# Shaping a nanobody against an RNA recognition motif

The target is an RNA recognition motif (RRM) domain-containing protein from Protostomia, possibly just one domain of it. The site spans strands, neighboring loops and part of a helix, mixing aromatic and charged side chains.

Target sequence: MVSSLEENILESTVIRARGLPWQCTDQDVAKFFRGLDIEKGGVALCLSSQGRRNGEALVRFSTVEHRELALRRHKHHIEQRYIEVYKASGRDFLNVAGGK

Starting nanobody: QVQLVESGGGLVQTGGSLRLSCAASGRTSSIIESGWFRQAPGKEREFVSSISRGGRWTFYANSVKGRFTISRDNAKNTVYLQMNSLKAEDTAVYYCAAETIDSSRRPGEDLPEYWGQGTQVTVSS

This is the structural model for those sequences.
Amino acid sequence: MVSSLEENILESTVIRARGLPWQCTDQDVAKFFRGLDIEKGGVALCLSSQGRRNGEALVRFSTVEHRELALRRHKHHIEQRYIEVYKASGRDFLNVAGGK
Amino acid sequence: QVQLVESGGGLVQTGGSLRLSCAASGRTSSIIESGWFRQAPGKEREFVSSISRGGRWTFYANSVKGRFTISRDNAKNTVYLQMNSLKAEDTAVYYCAAETIDSSRRPGEDLPEYWGQGTQVTVSS
């Protein structure tokens, strides 16, 4: 069971990215966050209720500092689309990653 | 809103080629990604290929890499799928699809949001 302190740390290391290309890979996501340390297995590509990619990914960083830096990339661009970056929970990450 | 119309489907021999076209109309300037899915009888619709608005990003399903090429003509608001070295397993209804900037901002929504009517491709021996 995860302790309250460990839950707070997990809650502080995850973001949700929106606006990604349909078939964006883990590599493509990592390129957008170049220079920030993503945990091994730390990219979870999201699916809609219909099982298709919905242009979102959950990303878990190794540190709180790198998660905070990732939030500052909100509305940076890939070509003519901009990527929105929001805080997300560790539970959201585990739910999406665990649905493999 | 966006409307998508496919054309170019038909019957072709194994090893042959076809080019599919997808003409977009309406708010075409809002489109940020366009592409192709296909659905064979009794199977789920599957991704085939997509291209970004600027053309810089292209994606292909593993089953079609090296055989299919996606491209776009900005002046005609049209996306093409060149299908070479066709195989029997390529037989399916091919659907054009598109995502707009507005739909990409809605969390958890099913994407792509816009679909054409589909065009049949049949590959015979």
């Amino acid at each position: 069971m995860v302790s309250s302190l460990e839950e707070n740390i997990l809650e502080s290391t995850v973001i949700r990215a929106r606006g990604l290309p349909w078939q964006c890979t883990d590599q493509d996501v990592a390129k957008f966050f170049r220079g920030l340390d993503i945990e091994k297995g730390g990219v979870a590509l999201c699916l809609s209720s219909q099982g298709r990619r919905n242009g979102e990914a959950l990303v878990r960083f190794s540190t709180v500092e790198h998660r905070e830096l990732a939030l500052r990339r909100h509305k940076h661009h890939i070509e003519q689309r901009y990527i929105e970056v929001y805080k997300a929970s560790g539970r959201d990450f585990l739910n999406v990653a665990g649905g493999k | 809103q966006v409307q998508l119309v496919e054309s170019g489907g038909g019957l072709v021999q194994t090893g042959g080629s076809l080019r599919l076209s997808c003409a977009a109309s309406g708010r075409t300037s809002s489109i940020i990604e366009s592409g192709w899915f296909r659905q064979a009888p009794g199977k789920e619709r599957e991704f085939v290929s997509s291209i970004s608005r600027g053309g810089r990003w292209t994606f292909y399903a593993n089953s079609v890499k090296g055989r299919f090429t996606i491209s776009r003509d900005n002046a005609k608001n049209t996306v093409y799928l060149q299908m070479n070295s066709l195989k029997a397993e390529d037989t399916a209804v091919y659907y054009c699809a598109a995502e707009t900037i507005d739909s990409s901002r809605r969390p958890g929504e099913d994407l792509p949001e816009y679909w054409g009517q589909g065009t049949q491709v049949t590959v015979s021996s």

All structures and binding outcomes here come from computation, not experiment. Residues are numbered sequentially along each chain, without an antibody numbering scheme.

At the start, the binder's framework and its CDR1, CDR2 and CDR3 loops surround target W22. CDR2 also meets target E79, while CDR3 reaches target Y82 and R52. Each round modifies the current lead, the best design so far.

## The W22 pocket and nearby loops

Round 1. Would S50K be a gain or a loss for binding?

Result: A predicted loss. Binder S50 in CDR2 lies against target W22, and the variant has no reliable placement. A long, charged lysine probably fits poorly beside that ring.

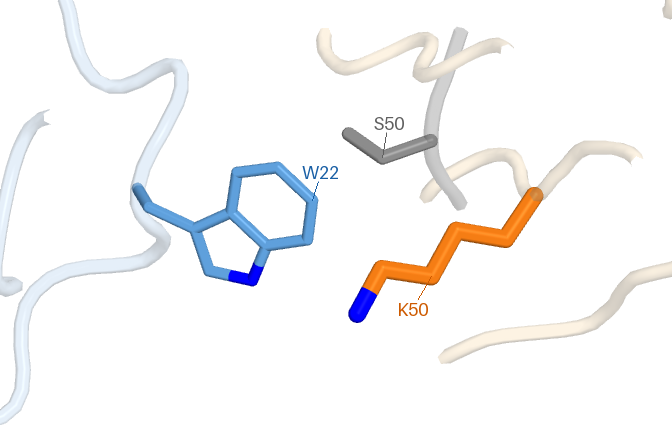
S50K beside target W22, with the old side chain gray, the new one orange and the target blue. Only one of the repeated predictions is pictured each time, with dashes for its possible hydrogen bonds; a bond that most other predictions lack is treated as absent in the text.

Round 2. Would E109A be preferred over the current lead?

Result: No, neither is predicted to bind better. Binder E109 in CDR3 only grazes target S48 and N54, and alanine still brushes N54. Some hydrogen bonds rearrange elsewhere, but the glutamate appears to contribute little.

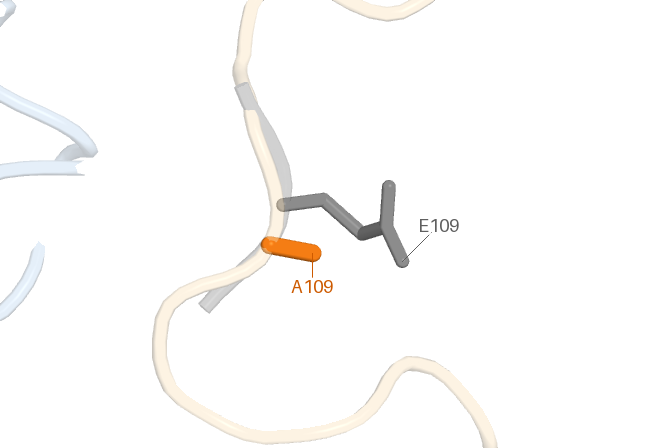
E109A, with no target residue near enough to draw.

Round 3. Does P107L compromise binding?

Result: No, it is a predicted improvement, and it joins the current lead. In CDR3, proline rests on target R18, whereas leucine reaches target R16, perhaps covering the nonpolar part of that arginine. Binder W57 also gains contact with target P21.

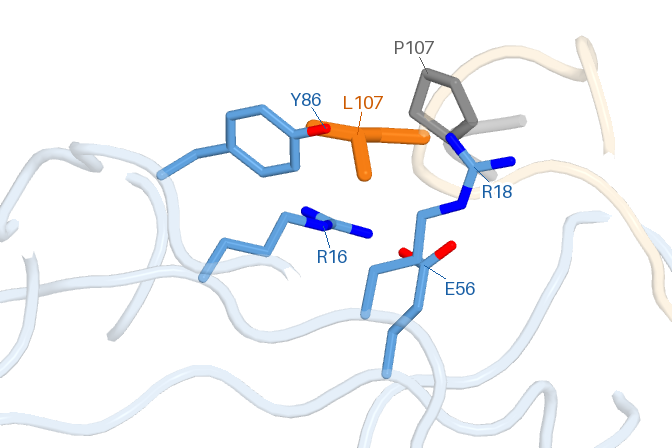
P107L with target R16, R18, E56 and Y86.

Round 4. Should E33K/S34P be considered a downgrade?

Result: Yes, a large predicted downgrade, with no dependable pose. In CDR1, binder E33 touches target P21 and W22, hydrogen-bonds to the W22 backbone and forms a salt bridge with target R81. Binder S34 only skims W22. Charge reversal could repel R81 and proline could distort the backbone, but their effects cannot be separated.

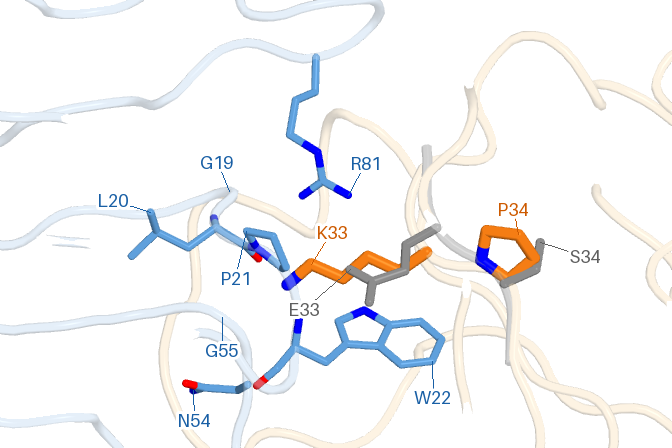
E33K/S34P laid onto the earlier pose, near target P21, W22 and R81.

Round 5. Is S52L a gain or a loss?

Result: Neither, by prediction, so serine stays. Binder S52 hardly reaches target E79, while leucine contacts target P21, E79 and R81. Binder E99 gains a salt bridge to R81, but binder R56, W57 and F59 lose contacts, which may cancel the benefit.

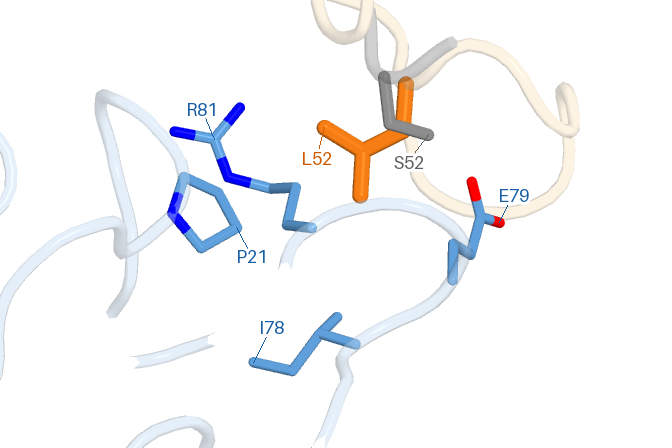
S52L among target P21, I78, E79 and R81.

Round 6. Would E33P/L107Y be preferred for engaging the target?

Result: No, the current lead is expected to bind far better. The variant cannot be placed with confidence. Proline removes the carboxylate that pairs with target R81, and a bulkier tyrosine replaces the leucine on target R16. Either could be responsible.

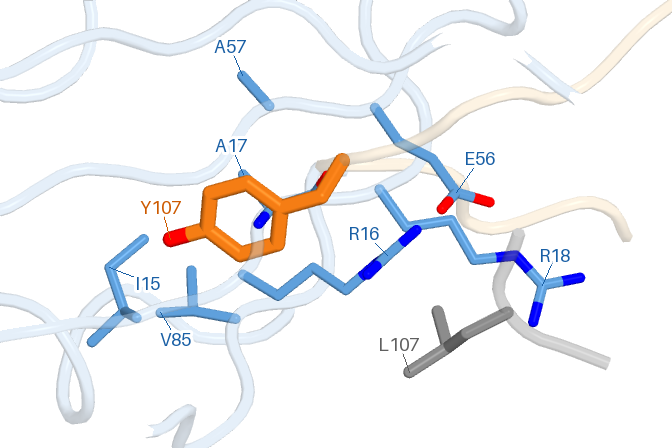
L107Y laid onto the earlier pose, near target R16, R18 and E56.

Round 7. Does S50G/E99W compromise binding?

Result: Yes, severely in the model, which finds no convincing pose. Binder S50 and E99 both touch target W22, and E99, in CDR3, hydrogen-bonds to it. Removing one side chain while enlarging the other plausibly deforms the pocket.

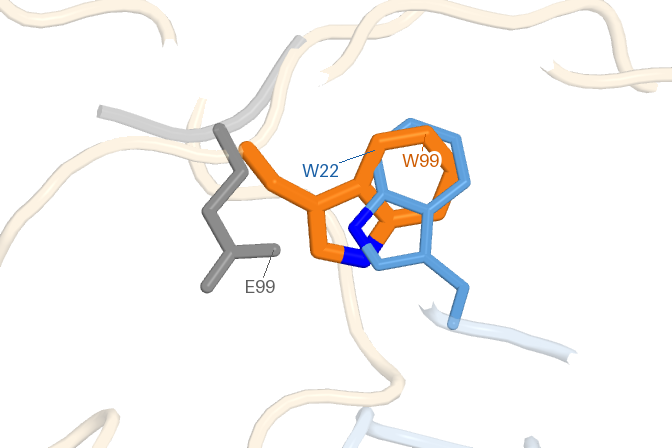
E99W laid onto the earlier pose beside target W22.

## The target's strands and flanking loops

Round 8. Is I32M/G108R a downgrade?

Result: Yes, a predicted downgrade, with uncertain placement. Binder I32 leans on target R81, and the backbone of binder G108 hydrogen-bonds to target E56. Methionine may pack differently, or arginine may crowd a turn suited to glycine.

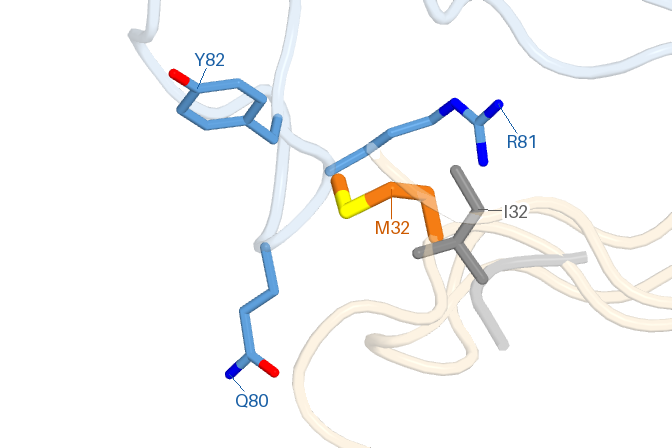
I32M with target Q80, R81 and Y82.

Round 9. Would D110Y/P112T be a gain or a loss?

Result: A large predicted loss, leaving no trustworthy pose. In CDR3, binder D110 hydrogen-bonds to target S48 and pairs with target R52, while binder P112 rests on target W22. Tyrosine gives up the negative charge and threonine the ring, so both may contribute.

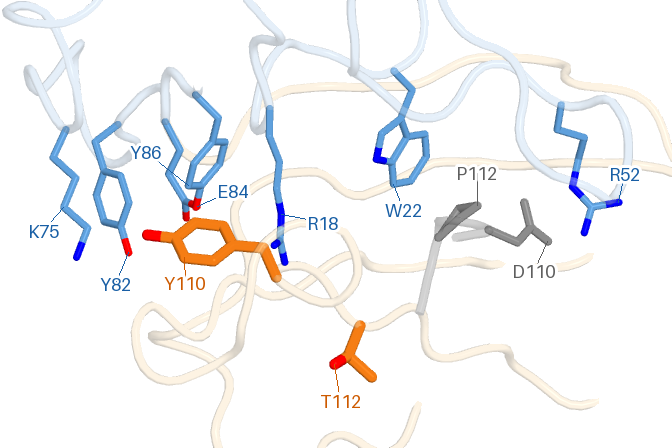
D110Y/P112T laid onto the earlier pose, with target residues including W22 and R52.

Round 10. Would R105E be preferred over the current lead?

Result: No, the lead has better predicted binding. Binder R105 in CDR3 hydrogen-bonds through its backbone to target R18. The variant's pose is unresolved, but glutamate may be repelled by nearby target E84.

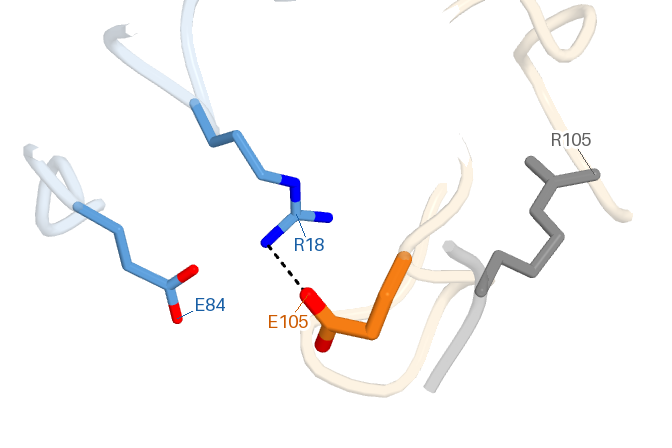
R105E with target R18 and E84.

## Around target P21, W22 and Y82

Round 11. Does F59H compromise binding?

Result: Yes, modelled binding weakens and the pose becomes uncertain. Binder F59 in CDR2 covers target P21, Q23 and C24. The smaller, more polar histidine probably covers this patch less well.

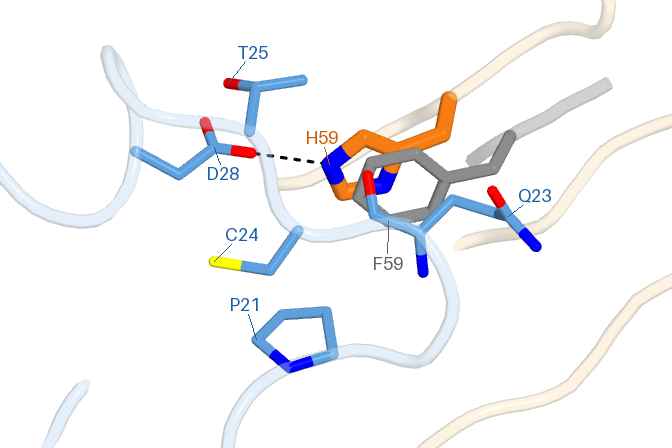
F59H with target P21, Q23, C24 and D28.

Round 12. Should E33H/I101A count as a downgrade?

Result: Yes, a large one by prediction, with no settled pose. Histidine cannot reproduce binder E33's salt bridge to target R81, and alanine removes most of the CDR3 side chain lying on target Y82. Their shares of the loss are unknown.

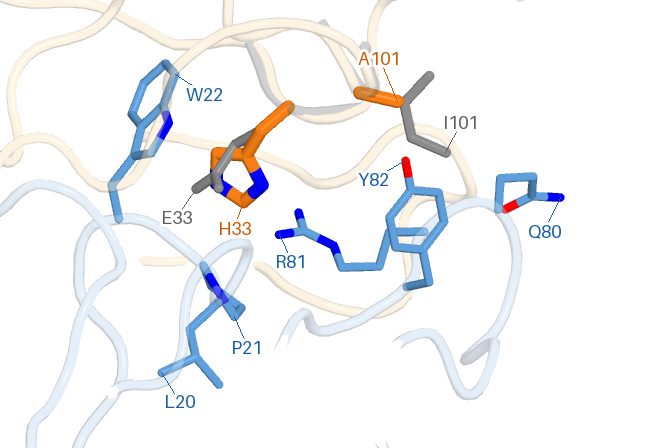
E33H/I101A laid onto the earlier pose, near target W22, R81 and Y82.

Round 13. Is P112Q a gain or a loss?

Result: A computed loss, without a reliable pose. Binder P112 offers target W22 a compact nonpolar ring and restrains CDR3. Flexible, polar glutamine probably does neither job well.

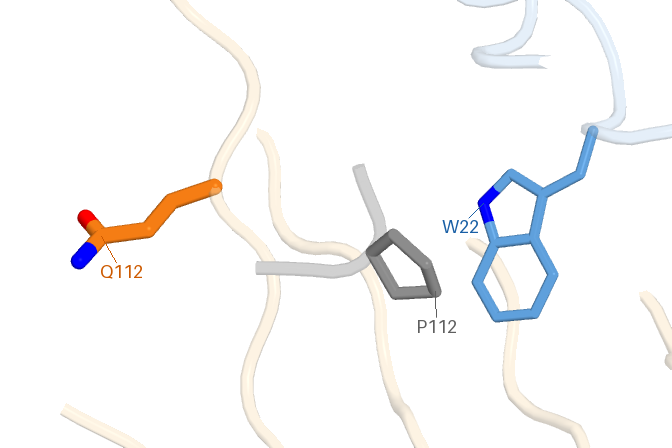
P112Q laid onto the earlier pose beside target W22.

Round 14. Would S52R be preferred?

Result: No, the current lead is predicted to bind better. Where serine only skims target E79, arginine touches target P21 and hydrogen-bonds to the backbone of target G19. However, the pose shifts, and binder I32 and E33 lose their hold on target R81. The new contacts apparently fail to repay that cost.

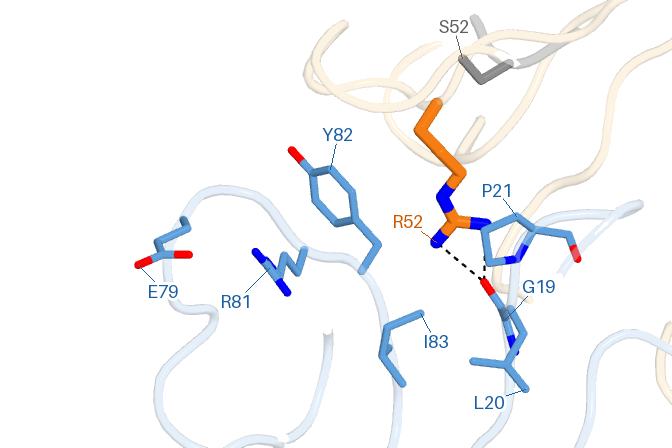
S52R with target G19, P21, E79 and R81.

Round 15. Does I101V compromise binding?

Result: Yes, predicted binding suffers, and placement is doubtful. Valine is only one carbon smaller, suggesting that binder I101 needs its full reach to meet target Y82.

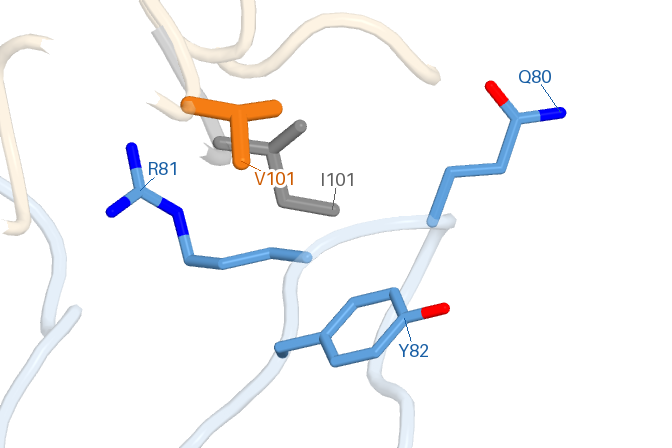
I101V with target Q80, R81 and Y82.

## The rim of the site

Round 16. Is S52L/F59W a downgrade?

Result: No, a predicted upgrade, and both substitutions enter the current lead. Binder L52 settles against target P21 and E79. Binder W59 keeps phenylalanine's contacts with target P21 and Q23, adding hydrogen bonds to target D28 and the Q23 backbone. Since S52L alone is neutral, tryptophan, with its broad ring and NH donor, probably makes the difference, though it may need leucine alongside.

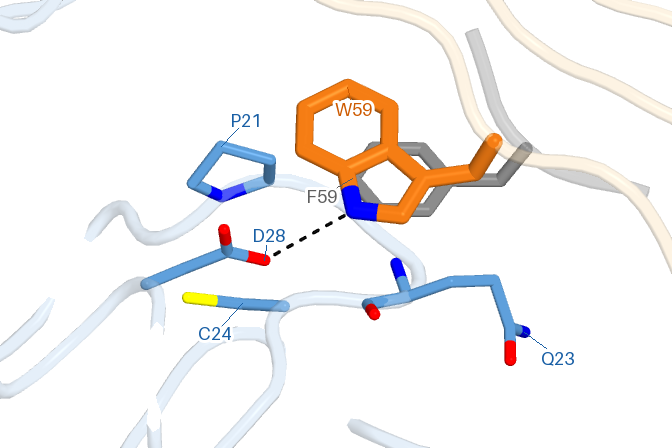
F59W with target P21, Q23, C24 and D28.

Round 17. Would R105A be a gain or a loss?

Result: Neither in the model, so arginine stays. In this lead, binder R105 touches target Y82 and E84 and hydrogen-bonds with target Y82 and R18. Alanine keeps no lasting contact, so the contacts do not explain the tie.

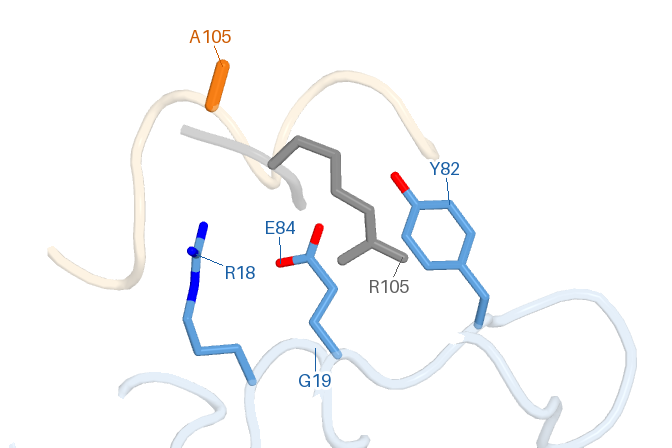
R105A with target R18, G19, Y82 and E84.

Round 18. Would R105K be preferred over the current lead?

Result: No, predicted binding is about equal, and the lead stands. Lysine keeps the charge but makes none of arginine's steady contacts. As with alanine, this suggests those contacts are dispensable.

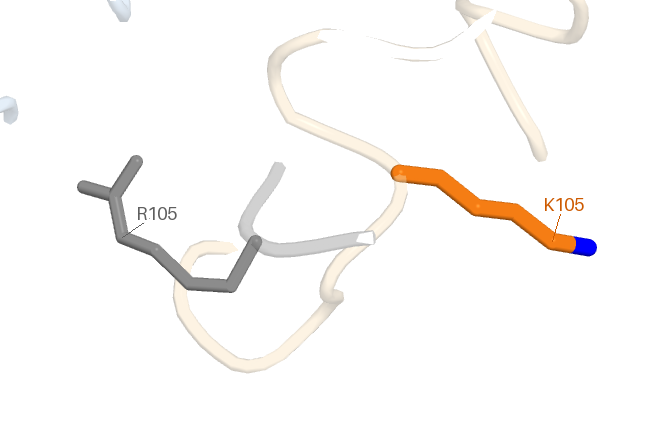
R105K, with the old binder laid onto the new pose and no target residue near enough to draw.

Round 19. Does I32V/E109N compromise binding?

Result: No, it is a predicted improvement, and both substitutions are kept. Binder V32 retains contact with target R81 and adds target Q80. Binder N109 brushes target N54, where glutamate has no steady partner. Elsewhere, binder W57 gains packing on target K31 and binder D110 on target R52, while binder A97 leaves target W22. Neither substitution can be credited alone.

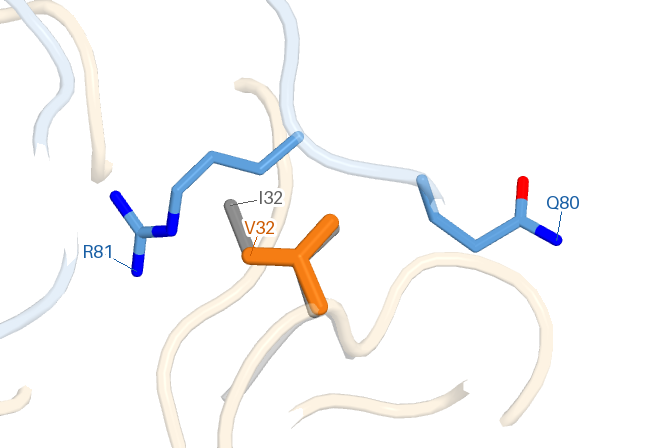
I32V with target Q80 and R81.

## The whole interface

The best design carries I32V/S52L/F59W/P107L/E109N. It is predicted to bind far better than the starting nanobody, with moderate confidence in its modelled interface.

Final sequence: QVQLVESGGGLVQTGGSLRLSCAASGRTSSIVESGWFRQAPGKEREFVSSILRGGRWTWYANSVKGRFTISRDNAKNTVYLQMNSLKAEDTAVYYCAAETIDSSRRLGNDLPEYWGQGTQVTVSS

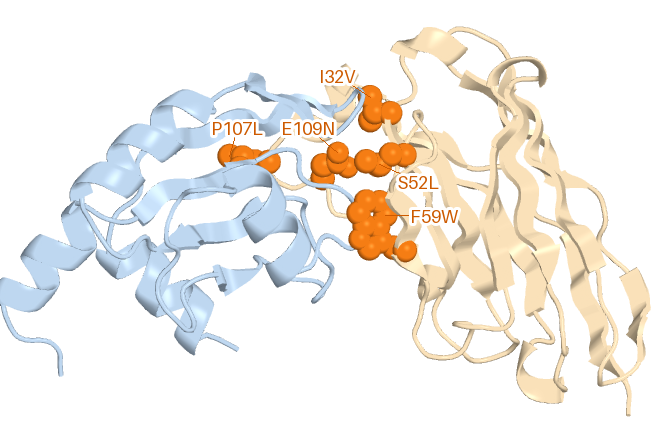
The final complex, with the target pale blue, the binder pale orange and side chains that differ from the start as orange spheres.

The predictions favor a close-fitting pocket around target W22, lined by binder E33, F37, S50, E99 and P112. Small serine at 50 and proline at 112 each outperform a longer polar replacement. Acidic binder residues face target arginines, E33 and E99 at R81 and D110 at R52, although the evidence for keeping them comes only from paired substitutions.

Around that core, the predictions favor well-sized hydrophobic side chains on the binder: isoleucine at 101 against target Y82, leucine at 107 near target R16 and R18, and a hydrogen-bonding tryptophan at 59, accompanied by leucine at 52. Binder V32 and N109 are favored as a pair, and position 105 tolerates alanine or lysine.

The binder changes they discourage are lysine at 50, arginine at 52, histidine at 59, a shorter side chain at 101, glutamate at 105 and glutamine at 112.